# Mutating an antibody Fv against a Calx-beta domain-containing protein

The target was a Calx-beta domain-containing protein from the FCB group of bacteria; the sequence may represent only one domain.

Target sequence: MDTYKALKSKTVTVAGGGGFSETVTYQVPPAAKTQVGGGSGPVPSPLATSVNTQALVTSLYVCNTSAPTVGAAKLTVQVSNYDASSPVVTTLYSDLYVYGDTTFAVTLNLTLKESDELRVTIDQLGSDIPVIDITIFGIEMVTGVGPHA

The site was a largely polar face of beta strands and adjoining loops. The binder was a 220-residue antibody Fv, with VH and VL each numbered sequentially rather than by an antibody scheme.

Starting Fv: VH: DVQLQESGPSLVKPSQTLSLTCSVTGDSITRNYNSWIRKFPGNRLEYMGYVNFNGGLNYNPSLKSRISITRDTSKNQYYLDLNSVTTEDTATYYCANNYLLYWGQGTLVTVSA VL: DIVLTQSPATLSVTPGNSVSLSCRASQSVENDLHWYQQKSHESPRLLIKFVLTLLSGIPSRFSGSGSGTDFTLSINSVETEDFGMYFCQQSEKMPYTFGGGTKLEIK

Folding the sequences together gives this model.
């Protein structure tokens, strides 16, 4: 059984003149490859293995650890589907505000395949410089089948 | 296909402002992180900063007092302004987007009196 | 700033042989480490992102390994089109930084 864990955890400080931002990215890693040279002919090789890594992203926590008097940060959450010749980026949450000493927490049921990304962008609003803790929880699973043709 | 193209002057005098344009086709700059990178003589690369999909900025602290990155979403272009240049700013300037997946061809800017 | 140190500075190899290029970070960058190729008079090309992930169109003879501070780009059976500069780049902490590069050249 794969283990529920923090898939990505990072503290960011978005600093600079107004309008500054930073993005934290979790990418589903490729599975470890044990592929040997494939068999030939019509009989499938029992040594050929097709395995993939998937991630079930279960939750996201974004905490503005700054004092309540420090201004908000703006949050954008996106998924990058790296399926075709170029990534497709879609937005799950846009223009959400995380005020000082508060947490945005959400339960997700995202199944991401190898190379897909969950991106969390934090934008500074005005002159305040909030300190933001971001944690993405879930399970990385090896999904694959036995030998194939 | 996504394509990026830098344009601007190839020669800038010291103390002036270096201004470059990145023209993007094949995707909207409002969907991507739009970056500027430069390569100095001697193969040293420096990440300068970006303007993200919603207009948010992030600048290299070493350039913070001199750099400005802006965009015009109606033209699908973003821009670099680097103030008070010196000969040490002579470099090939690249625009790149989508976390440096797509790069322009680069433009050499020489800072010389 | 996080310093990325690449070694060797120059690597001479006969086509068909395999090589490994090293990138060492001055502090942990976890898995936020990427590899680029740049040939003469061309723009950098992203080869591998997040240590392990080959981009579409990159030959499978390229692979990456490592974590934290110590990373390797491996090229199995180098081909003539592989010669050029290779850079690592970290995206863990602003400012993002590049290594000084390794020049891969024909022996």

All structures and binding outcomes here were computed, not measured.

At the start, VH CDR-H2 lay along target G19–S21 and reached T76, Q78, T121 and D123. VL met target K8, K10, T25, Q27, P30 and E117. Each variant was built from and compared with the reference, the best design up to that point.

## 1. VH F53S + VH Y59H

With F53S + Y59H, predicted affinity fell far below the reference's. The VH F53 ring had rested against target T76, Q78 and T121, whereas serine only grazed Q78. VH H59 still met target F20, as tyrosine had. Losing the ring was the likelier cause, although the mutations were not tested separately.

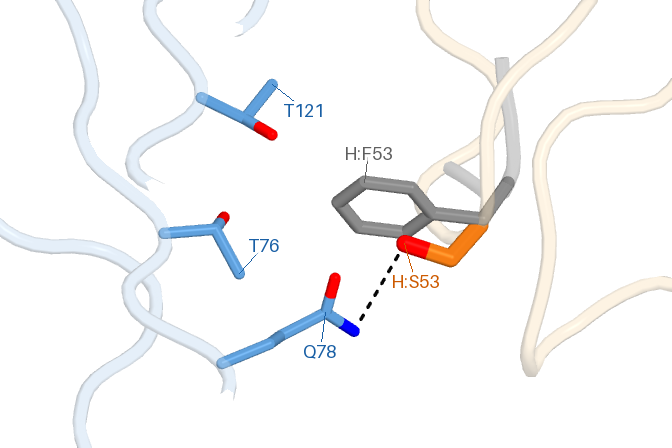
VH F53S beside target T76, Q78 and T121, with the old side chain gray, the new one orange and target residues blue. In every panel, a dashed line is a polar contact in that particular model; only those that persist from model to model count as bonds in the text.

## 2. VH L57M

For L57M, binding was expected to be on par with the reference's. This CDR-H2 residue kept its backbone hydrogen bonds to target G19 and S21 and its contact with F20. Methionine added packing against G19, and VH N58 gained a hydrogen bond to target E22, without evident benefit. The reference stayed.

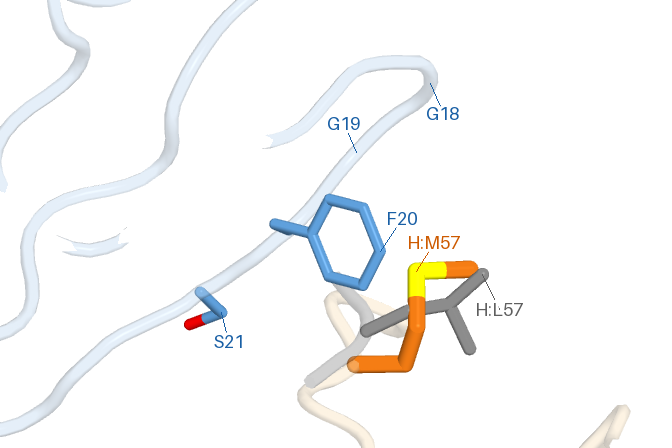
VH L57M with target G18, G19, F20 and S21.

## 3. VH N58D + VL L52P

N58D + L52P against the reference gave the reference a large predicted advantage. In CDR-H2, VH N58 had hydrogen-bonded to the target S21 backbone; in CDR-L2, VL L52 had leaned on target P30. The variant could not be placed reliably, so its contacts were unknown. A negative charge near target E22 or a proline distorting CDR-L2 could have been responsible.

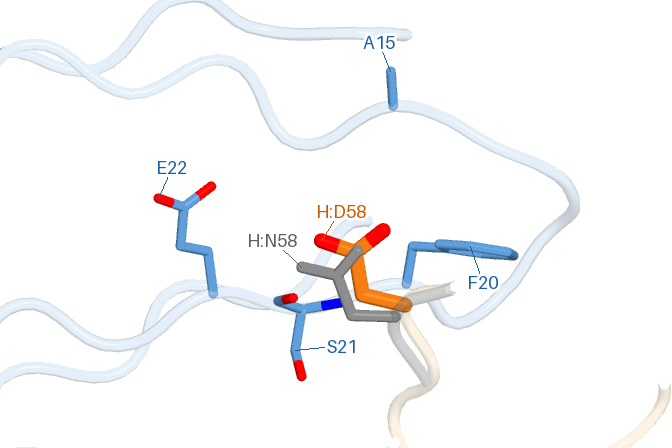
VH N58D, overlaid on the earlier design's pose, with target A15, F20, S21 and E22.

## 4. VH Y99P + VL D32E

Predicted affinity improved with Y99P + D32E. In CDR-L1, VL D32 had formed a salt bridge with target K8, and the longer glutamate reached both K8 and K10. Proline in CDR-H3 gave up VH Y99's contact with target R119, which now hydrogen-bonded to VH N32. Either the longer reach or the rearrangement around R119 may have helped. Both mutations entered the reference.

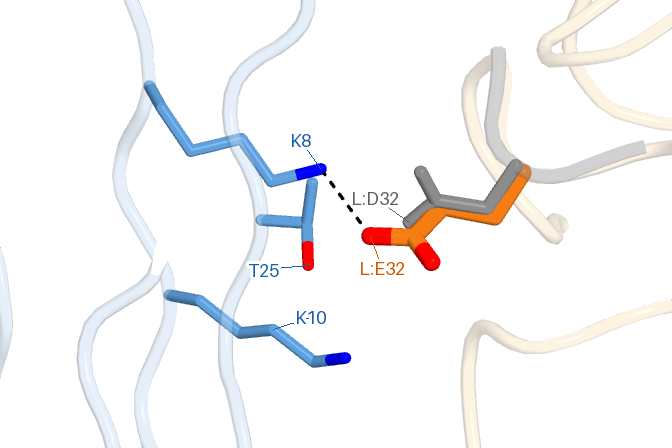
VL D32E with target K8, K10 and T25.

## 5. VH N32M + VL T53H

N32M + T53H was likely a setback for predicted binding. Methionine in CDR-H1 could not replace VH N32's hydrogen bond to target R119 and made no lasting contact. In CDR-L2, VL H53 kept threonine's hydrogen bond and packing with target Q27 and added both with S115. Losing a polar partner for R119 plausibly outweighed those additions, and the pair was dropped.

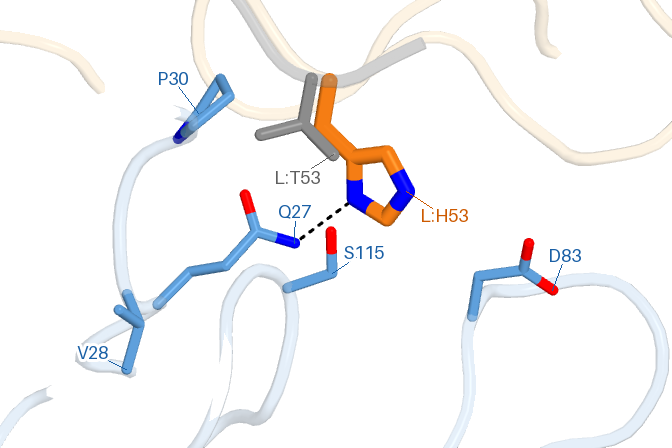
VL T53H with target Q27, V28, P30, D83 and S115.

## 6. VH Y33T

When Y33T was introduced, the complex was predicted to be tighter. This CDR-H1 tyrosine had lain against target T23 and hydrogen-bonded to it, while threonine made no persistent contact. VH N52 took over the hydrogen bond to T23, and VL E92 lost a salt bridge to target K10. Removing the bulky ring may have let CDR-H2 settle better against the strand. Y33T was carried forward.

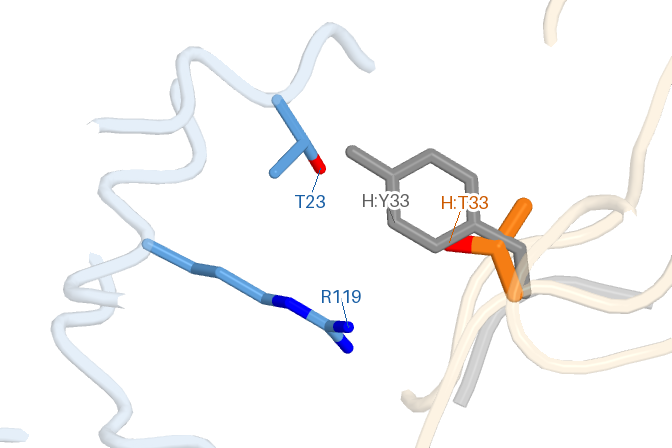
VH Y33T with target T23 and R119.

## 7. VH R31S + VH L57F

R31S + L57F raised predicted affinity relative to the reference. In CDR-H1, VH R31 had hydrogen-bonded to the target V89 backbone; serine only brushed V89 and R119. VH F57 retained the backbone bonds to target G19 and S21 and added packing against G19, where the lack of a side chain can suit a flat ring.

VH N52 also closed against target S21, while VH N58 lost its bond to the S21 backbone and VH L101 left target P87. A better-seated CDR-H2 was a plausible explanation, though neither mutation was isolated. Both were kept.

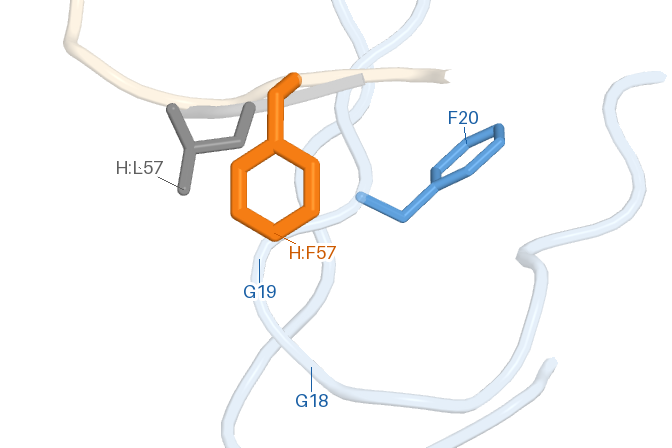
VH L57F with target G18, G19 and F20.

## 8. VH F53W

For F53W, the expected binding matched the reference's. Tryptophan covered target T76, Q78 and T121, as phenylalanine had, and added a hydrogen bond to T121. Meanwhile VH N98 lost its bond to target R119, perhaps cancelling the gain. The patch appeared to accept either aromatic ring, and F53 was retained.

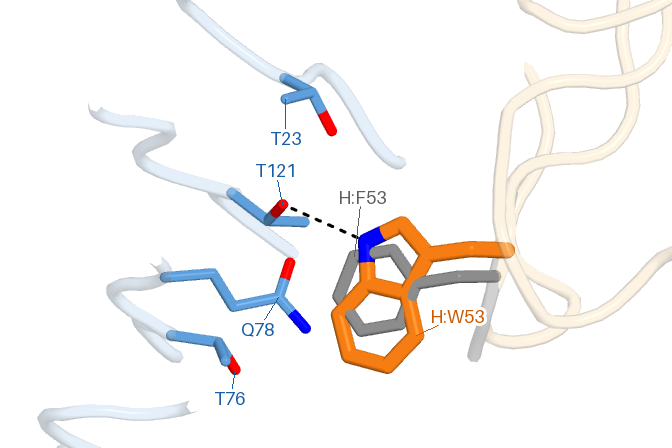
VH F53W with target T23, T76, Q78 and T121.

## 9. VH G56A + VH F57L

Between G56A + F57L and the reference, predicted binding favored the reference. Alanine, like VH G56, hardly touched the target. VH L57 kept the backbone bond to target S21 but lost both bonding and packing with G19. VH Y50 and N52 no longer pressed against S21, and N52 lost its bond to T23.

Contacts returned elsewhere, including VL E32 with target K10, but apparently could not offset a loosened CDR-H2. Either mutation could have caused the loosening.

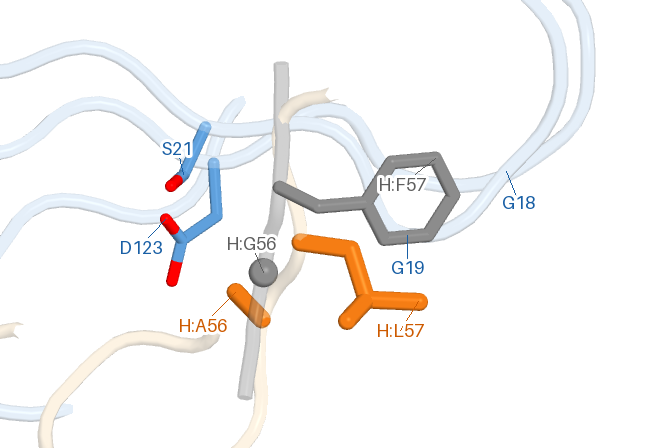
VH G56A and F57L with target G18, G19, S21 and D123.

## 10. VH G56Q

Predicted affinity was compromised by G56Q. Glutamine reached target G19 and D123, which glycine had only skimmed, and VH F57 and N58 gained contacts along target S21 and its neighbors. Yet VH Y50 and N52 again lost their packing against S21, and the N52 bond to T23 broke. The recurrence suggested that glycine's small size or backbone freedom let this loop seat properly. G56 stayed.

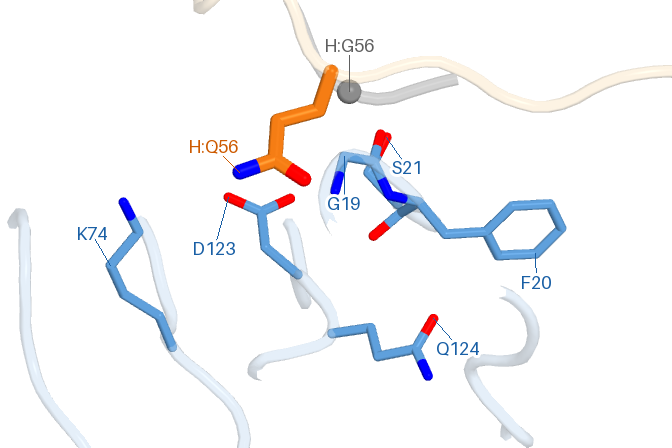
VH G56Q with target G19, F20, S21, K74, D123 and Q124.

## 11. VH Y50R + VH Y102W

Y50R + Y102W probably weakened binding, by the prediction. In CDR-H2, arginine preserved VH Y50's hydrogen bond to the target S21 backbone and added a salt bridge to E22, but packing against S21 was lost from both this position and VH N52. Position 102 in CDR-H3 remained peripheral, grazing target S86 instead of P87. An exposed salt bridge may have been a poor trade for close fit. Neither mutation was kept.

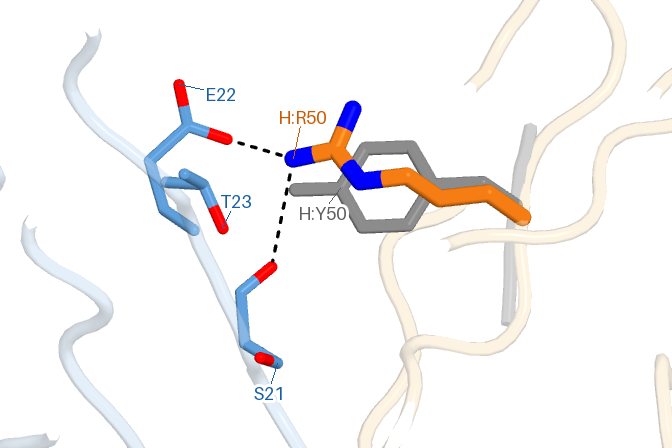
VH Y50R with target S21, E22 and T23.

## 12. VH N52L + VL L52Y

With N52L + L52Y introduced, the modelled complex was weaker. Leucine at VH 52 still touched target S21 but could not make asparagine's hydrogen bonds to S21 and T23. VL Y52 met target P30 much as leucine had. Leaving the target's hydroxyl groups without their polar partner was the more likely cost, and the reference stood.

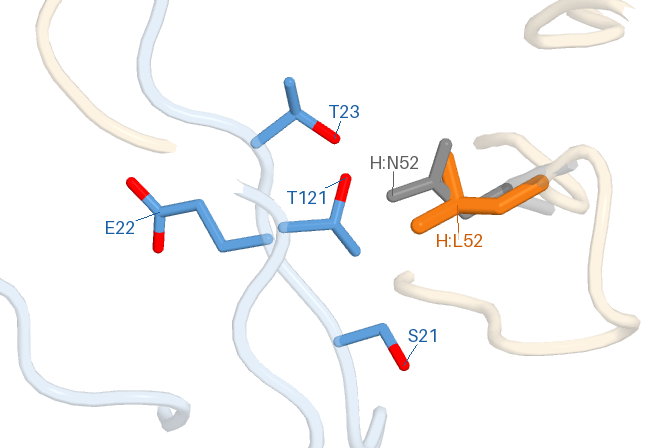
VH N52L with target S21, E22, T23 and T121.

## 13. VH N54L + VL T53I

N54L + T53I lowered predicted affinity sharply. VH N54 in CDR-H2 had hydrogen-bonded to target D123, and VL T53 to target Q27. Their nonpolar replacements lay elsewhere, leucine against T76 and T121 and isoleucine against P29 and P30. The whole pose shifted, with VH N52 losing its T23 bond and VH F53 moving from T76 toward R119. The polar residues may have held the Fv in register, though their separate contributions were unresolved.

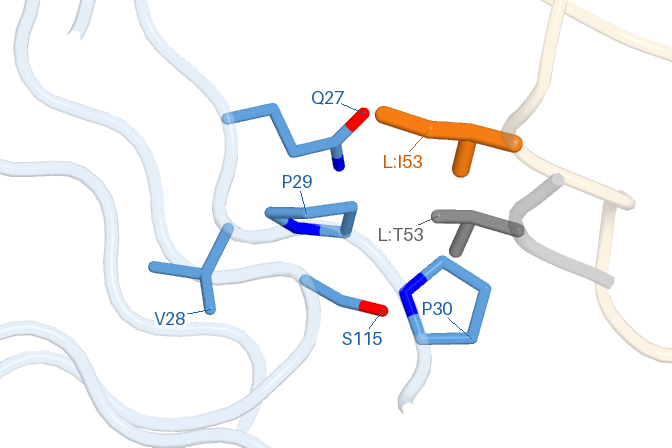
VL T53I with target Q27, V28, P29, P30 and S115.

## 14. VH N58I + VL E92D

For N58I + E92D, expected binding was about the same as the reference's. VH I58 extended asparagine's contact with target F20 to S21 and E22. In CDR-L3, VL D92 kept the hydrogen bond to target K10, which used the binder's backbone and so needed no particular side chain. VL E32 also regained K10. The added contacts brought no clear benefit, and the pair was not adopted.

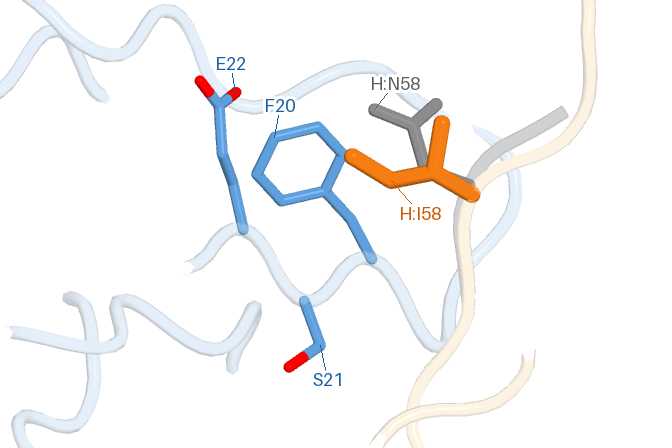
VH N58I with target F20, S21 and E22.

## 15. VH T33D

T33D against the reference left the predicted advantage with the reference. Both side chains only grazed target T23, so direct contacts explained little. Nearby, VH N52 traded its bond to T23 for one to D123, and both N52 and Y50 lost packing against S21. Small size alone was evidently insufficient at position 33; the charge may have disturbed the neighboring hydrogen bonds.

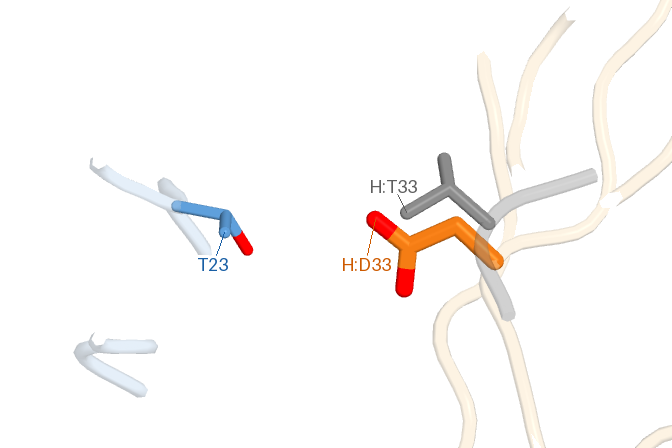
VH T33D with target T23.

## Final design

The best design was variant 7, carrying VH R31S + Y33T + L57F + Y99P and VL D32E. Its predicted binding was far better than the starting Fv's, and its interface was modelled with confidence.

Final Fv: VH: DVQLQESGPSLVKPSQTLSLTCSVTGDSITSNTNSWIRKFPGNRLEYMGYVNFNGGFNYNPSLKSRISITRDTSKNQYYLDLNSVTTEDTATYYCANNPLLYWGQGTLVTVSA VL: DIVLTQSPATLSVTPGNSVSLSCRASQSVENELHWYQQKSHESPRLLIKFVLTLLSGIPSRFSGSGSGTDFTLSINSVETEDFGMYFCQQSEKMPYTFGGGTKLEIK

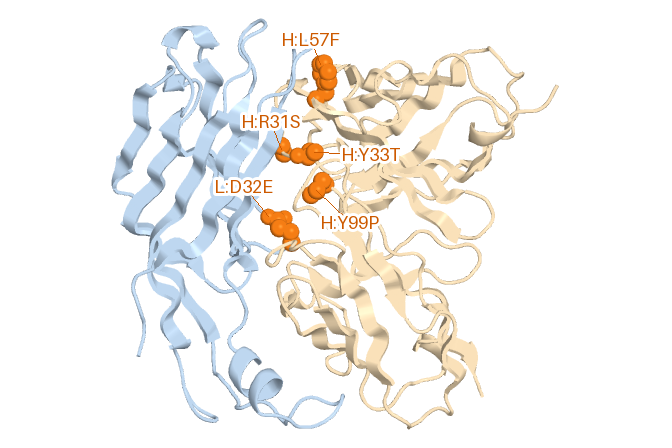
The final complex, with the target pale blue, the binder pale orange and side chains that differ from the start as orange spheres.

## What the predictions favored

The predictions favored a closely seated CDR-H2: VH Y50 against target S21, N52 hydrogen-bonding to S21 and T23, an aromatic residue at 53 over T76, Q78 and T121, and N54 bonding to D123. They also favored glycine at VH 56 and a small, neutral threonine at VH 33. The best design had VH F57 lying against target G19, with backbone bonds to G19 and S21.

Around that core, the favored arrangement offered polar VH N32 and N98 to target R119, acidic VL E32 to K8, and basic VL K49 to E117. VL T53 hydrogen-bonded to target Q27, while hydrophobic VL F50 and L52 covered T25, Q27 and P30.

The changes to avoid were a side chain at VH 56 and aspartate at VH 33. Evidence from paired mutations also argued against removing the VH 53 ring, placing arginine at VH 50, combining VH N58D with VL L52P, or replacing the hydrogen-bonding residues with nonpolar ones. Extra contacts did not improve predicted binding when they came at the expense of the fit along target S21 and T23.